# Side-chain requirements of a minibinder for a single-stranded DNA-binding protein

## The target and its site

The target was a single-stranded DNA-binding protein from Streptomycetaceae, and its sequence here may represent only one domain. The site lay across several β-strands and their adjoining loops, and the binder was a helical miniprotein of 78 residues. All structures and outcomes were model predictions, so experiments might show different effects on binding.

Target sequence: MHDTRVTLVGHVATQIDFKETPSGPSARFRFAVTPRYFDRKSQAWADAPTSFYTVWAHRTLAVNLAGSVSVGEPLVVHGRLRVREGPPDAEGNRWFSADIDAITIGHDLSRGTAAFRRVVRTDTPLMATQKAAVV

Starting binder sequence: NLSIKLIKAFVKFWKREGEDIVELVKEMIKQGQPYELIDAIKEELKLSEETAKELKKLFSNGEYEKGIEKINKLWKSN

The two are predicted to dock like this:
């Protein structure tokens, strides 16, 4: 096994981009991780700069994710890390993307509560409604 | 609740990535942090104190659609 497995703790940074594809349901969102470190000079914990990942989910996980989380929510994401590199632009600059193929996603209960609902099996795929009424 | 530091990081990221701000603002209203979001947007777009105050007033008066539309216009023009 040569994949890179990681566990990330952070916050949903964008809406869940959900799509039905020929290979099944797919979901994508951006995920913000702000590492903490102990600063020996100040003798205090400090935040490192926030890193943004792209999280991908498929099939059942994608459906449950789209119905369960919104921007700003605290999550634990476990999955396989892929680093993608774009071609250089006209100025020679490259972009990089840290992508996680999610295996498991859960709410981070150290930062709040979550309402659990057991999925009821049906013969039709369900698209959970993410929208709350705009107030 | 999200820290103001994290909200500022979100706004900077959204601007860099060219995100559509309308749905993101709607979600932040639902999360109960529209004023922190306005402060972060003010900093990123370098809005005047008066403009930020007007936005906060729209939200505090319950005029959410007007506030969202104003933010969107400011976002697209910068």

In the starting complex, binder L2, in the N-terminal loop, and L6, in helix 1, rested against target H11. Further along that helix, F10 lay on target A13, A32 and F52, and F13 on target R30 and F52. Binder W14 hydrogen-bonded to the backbone of target A13, and binder E17 formed a salt bridge with target R30. From helix 2, L24 touched target T14, E27 touched target V71, and Q31 hydrogen-bonded to the V71 backbone.

Each round applied two binder mutations to the incumbent, the best design so far, and compared the variant with it. The starting binder was the first incumbent.

## Contacts with target H11, F52 and R30

Round 1 introduced L2M/E19D, and predicted binding was much weaker. Binder L2 had leaned on target H11, while E19, in the loop after helix 1, had only grazed target T14. The variant could not be placed on the target with confidence, so its contacts were unknown. Both substitutions were chemically mild, the cause of the loss was unclear, and neither was kept.

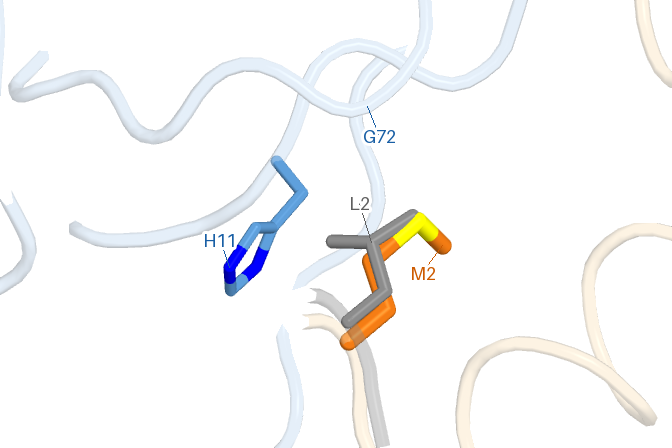
L2M beside target H11 and G72, with the old side chain in gray, the new one in orange and target residues in blue. In every panel, a dashed line is a polar contact in that particular model; the text counts only contacts that most of the models share.

In round 2, F10Q/E23Q produced a large predicted loss and was discarded. Binder F10 had covered the nonpolar patch of target A13, A32 and F52, whereas E23, in helix 2, had scarcely reached target Q15. No reliable complex emerged. A polar amide is a poor match for alanines and an aromatic ring, which made F10Q the likelier cause.

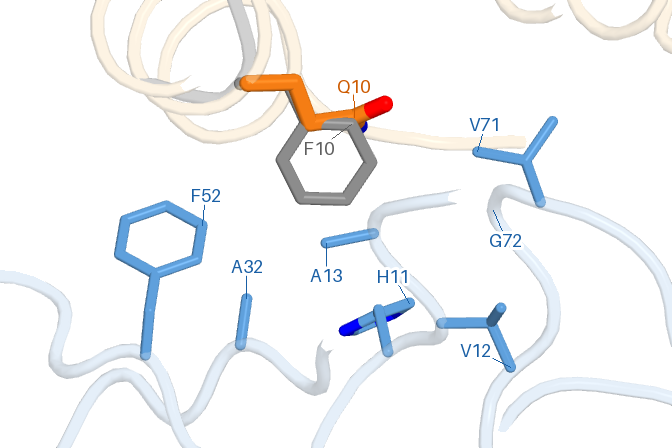
F10Q laid onto the earlier design's pose, near target A13, A32 and F52.

The pair in round 3, E17D/E23R, was predicted to diminish binding sharply. Binder R23 made fuller contact with target Q15 than the glutamate had, but D17 only brushed target R30 and no longer formed the salt bridge. Aspartate keeps the charge of glutamate with one methylene less, suggesting that reach mattered at position 17. The incumbent stayed.

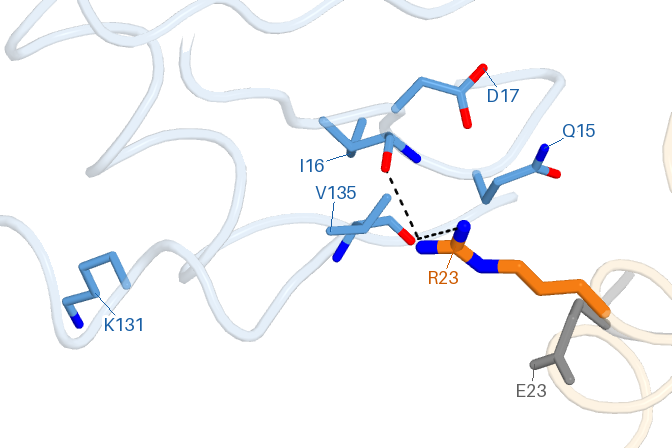
E23R with target Q15, I16 and D17.

## The Q15 loop and the aromatic residues of helix 1

With E23Y/I29F in round 4, predicted binding was essentially unchanged. Binder Y23 settled against target Q15, while position 29, also in helix 2, had no persistent target contact as either residue. Closer contact with Q15 thus brought no evident benefit in this pairing, and the variant was not adopted.

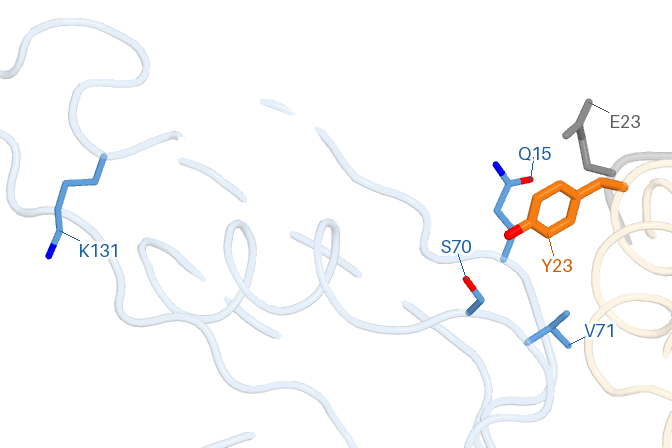
E23Y with target Q15, S70 and V71.

Round 5 combined F10W/F13Q, and predicted binding fell steeply. The two binder phenylalanines had shared target F52, with F10 also reaching A13 and A32, and F13 reaching R30. The variant had no dependable placement and was dropped. Tryptophan may have been too bulky at position 10, or glutamine too polar at position 13.

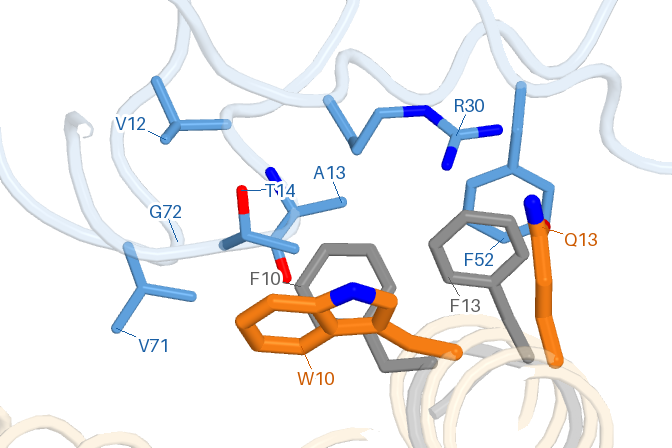
F10W/F13Q laid onto the earlier design's pose, near target A13, R30 and F52.

W14L/E23S, in round 6, gave a clear but more moderate predicted loss and was set aside. Leucine lacks the indole NH that can donate a hydrogen bond, and binder L14 merely skimmed target A13 and T14 where W14 had bonded to the A13 backbone. Binder S23 touched target Q15 and V71 only lightly, and the bond from binder Q31 to the V71 backbone also disappeared. Losing these backbone bonds plausibly loosened the hold on the target's loops.

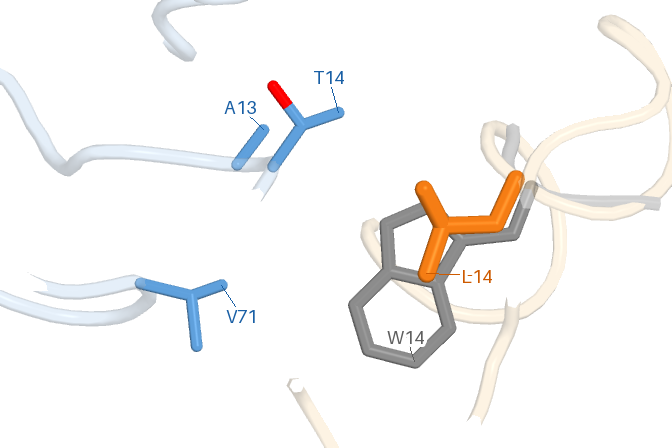
W14L with target A13, T14 and V71.

Predicted binding was far weaker for L2A/F10Y in round 7, and the incumbent was retained. No trustworthy arrangement was found. Alanine removed most of the binder side chain that had met target H11, and tyrosine added a hydroxyl to the ring on target A13, A32 and F52. Either the missing packing or an unsatisfied polar group could have been responsible.

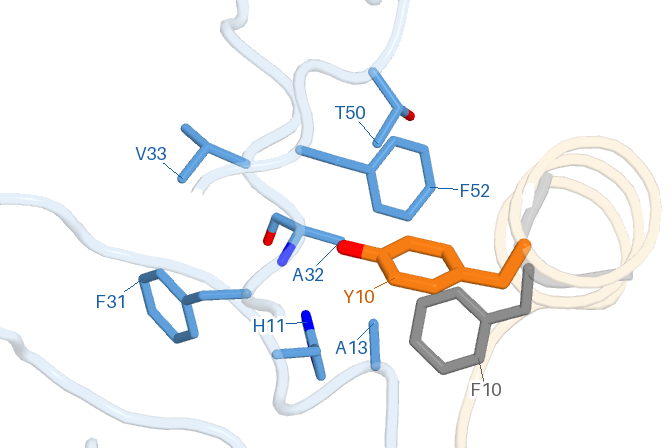
F10Y laid onto the earlier design's pose, near target A13, A32 and F52.

Round 8 tested F13A/E27S, which also brought a large predicted loss. Binder F13 had spanned target R30 and F52, and E27 had lain along target V71. The variant's position was uncertain, but both replacements were probably too short to maintain those contacts. Neither was carried forward.

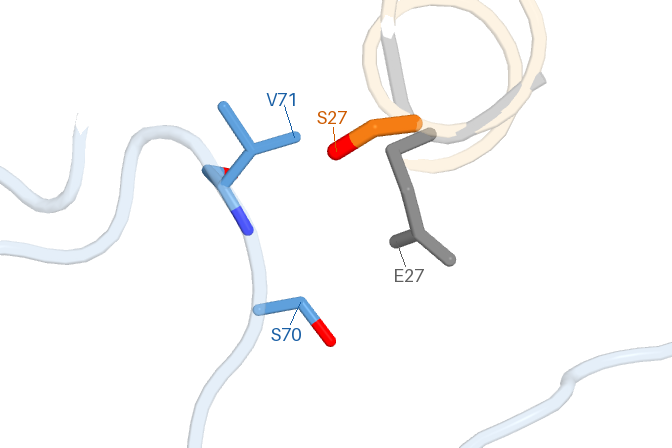
E27S laid onto the earlier design's pose, beside target S70 and V71.

## The rim of the site

In round 9, L2W/E23Q greatly reduced predicted binding and was rejected. A large indole replaced the binder leucine on target H11, and an amide replaced the glutamate near target Q15, leaving no credible bound model. Methionine, alanine and tryptophan at position 2 had now all accompanied large losses, hinting that leucine's shape suited H11. However, E23Q had also been present in round 2 and could not be excluded.

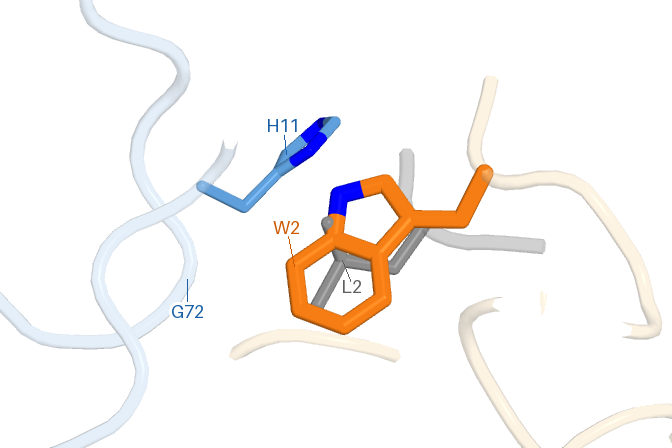
L2W with target H11 and G72.

A9F/K30L followed in round 10, with much weaker predicted binding. Binder A9, in helix 1, had sat just within reach of target T50 and F52, while K30, in helix 2, made no lasting contact. The variant did not dock convincingly, perhaps because there was room for a methyl group at position 9 but not a ring. The incumbent stood.

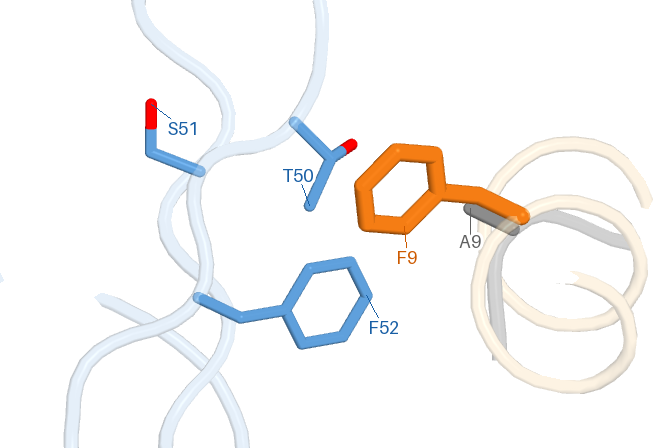
A9F laid onto the earlier design's pose, beside target T50, S51 and F52.

Round 11 brought E27Y/Y64M and a large predicted loss, so both were discarded. Binder Y27 kept the contact with target V71, extended it to G72 and hydrogen-bonded to the G72 backbone. Binder A9 gained packing against target T50, as did W14 against target A13, although binder Q31 lost its bond to V71. These contacts did not readily explain so large a loss. Position 64, in helix 5, had no steady target contact before or after, but its mutation might have disturbed the binder's own fold.

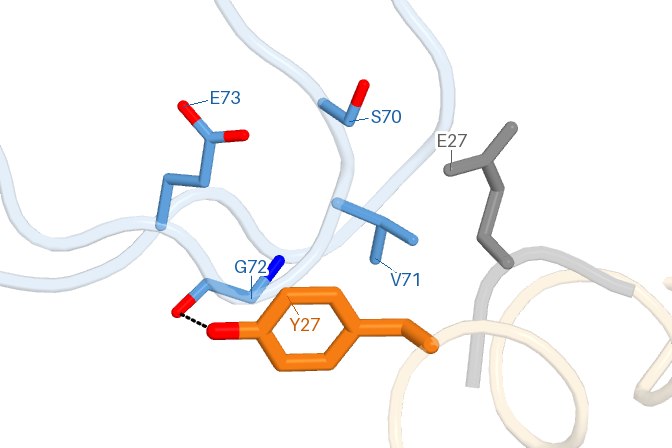
E27Y with target S70, V71, G72 and E73.

L6Q/E17Y, in round 12, was predicted to diminish binding severely and was not kept. It put a polar group where binder L6 had met target H11 and removed the charge that paired with target R30. No well-defined complex remained, and either change could have contributed.

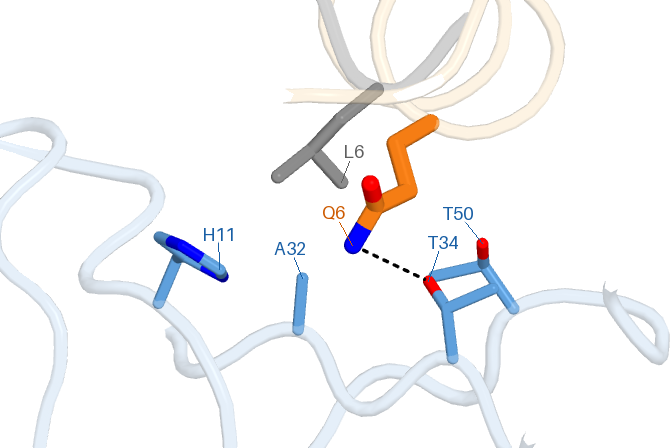
L6Q with target H11, A32, T34 and T50.

## The face around target R30 and F52

For L6A/F13D in round 13, predicted binding was again far weaker, and the incumbent held. The binder adopted a different pose, in which A6 had no stable target contact and D13 formed a salt bridge with target R30. The new charge pair apparently could not make up for the packing lost on target H11 and F52.

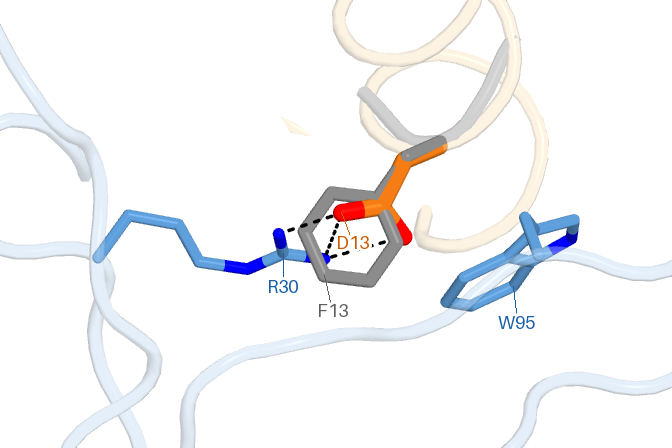
F13D with target R30 and W95, the old binder laid onto the new pose.

Round 14 paired F13Y/K26Q, giving a large predicted loss. Binder K26, in helix 2, had made no consistent target contact, so suspicion fell on the hydroxyl added to the ring that had lain on target R30 and F52. With the variant's placement unresolved, this remained an inference. Both mutations were dropped.

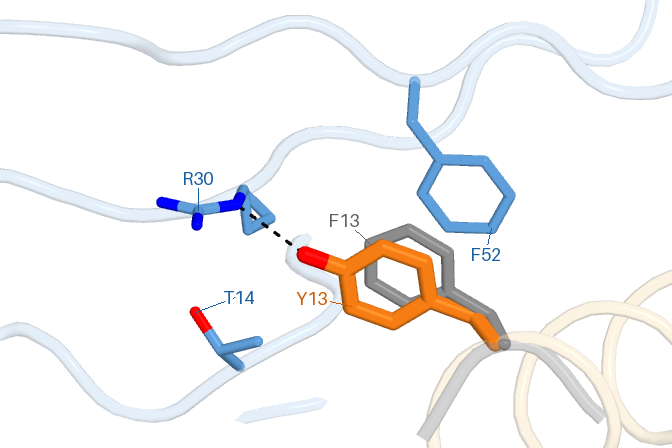
F13Y with target T14, R30 and F52.

In round 15, F10M/F13M made predicted binding much stronger, and the variant became the incumbent. Binder M10 kept target A13 and F52 but gave up A32, while M13 retained target R30 and F52 and also reached A13 and T14. Binder A9 now pressed against target F52, and E19 against target T14. Methionine is nonpolar like phenylalanine but slimmer and more flexible, which may have let helix 1 sit more closely. That reading fitted the losses with polar, bulkier or much shorter residues at these positions, although neither methionine was tested alone.

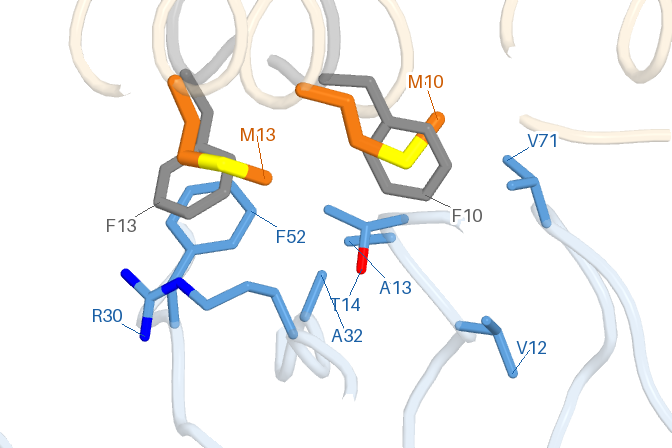
F10M/F13M with target A13, T14, R30, A32 and F52.

## Helix 2 at target V71 and G72

Round 16 added E23A/Q31F to the methionine design, and predicted binding was clearly improved. Binder A23 touched target Q15, as E23 did in that incumbent. F31 gave up the glutamine's hydrogen bond to the target V71 backbone and lay against G72, where the lack of a side chain can let a ring approach closely. Binder E27 gained a hydrogen bond to the V71 backbone, perhaps compensating for the one lost. The credit could not be divided between the mutations, and both were kept.

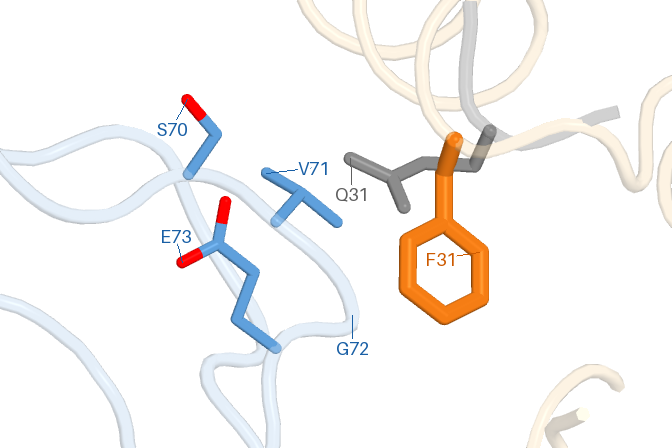
Q31F with target S70, V71, G72 and E73.

## What the target asks of a binder

The best design overall was that of round 16, carrying F10M/F13M/E23A/Q31F. Its interface was modelled with confidence, and its predicted binding was far stronger than that of the starting binder.

Final binder sequence: NLSIKLIKAMVKMWKREGEDIVALVKEMIKFGQPYELIDAIKEELKLSEETAKELKKLFSNGEYEKGIEKINKLWKSN

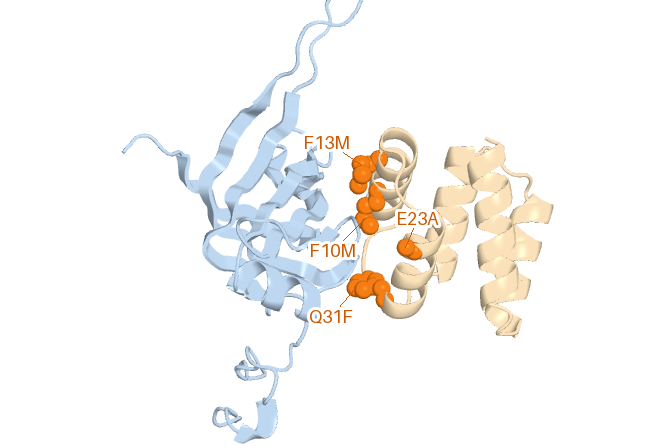
The final complex, with the target in pale blue, the binder in pale orange and side chains that differ from the start as orange spheres.

Because mutations always came in pairs, the preferences at single positions remained inferences. At the centre, the predictions favored flexible, nonpolar methionines at binder positions 10 and 13, covering target A13 and F52, with a small alanine beside them at position 9. They supported keeping leucines at positions 2 and 6 against target H11, tryptophan at 14 to bond with the target A13 backbone, and glutamate at 17 to reach target R30. Binder R16 lay near R30 with a like charge, but was never varied.

On helix 2, the predictions favored alanine at position 23 together with phenylalanine at 31, over target G72. They also supported retaining E27, which ended up hydrogen-bonded to target Q15 and the V71 backbone. Binder L24, on target T14, went untested.

The changes to avoid, on these predictions, were polar groups or larger rings at positions 10 and 13, a ring at 9, truncation of the side chains on target H11, F52 or V71, and a shorter or uncharged residue at 17. New hydrogen bonds and salt bridges did not in themselves secure a predicted gain, and the largest improvement came with broader nonpolar packing across target A13, T14 and F52.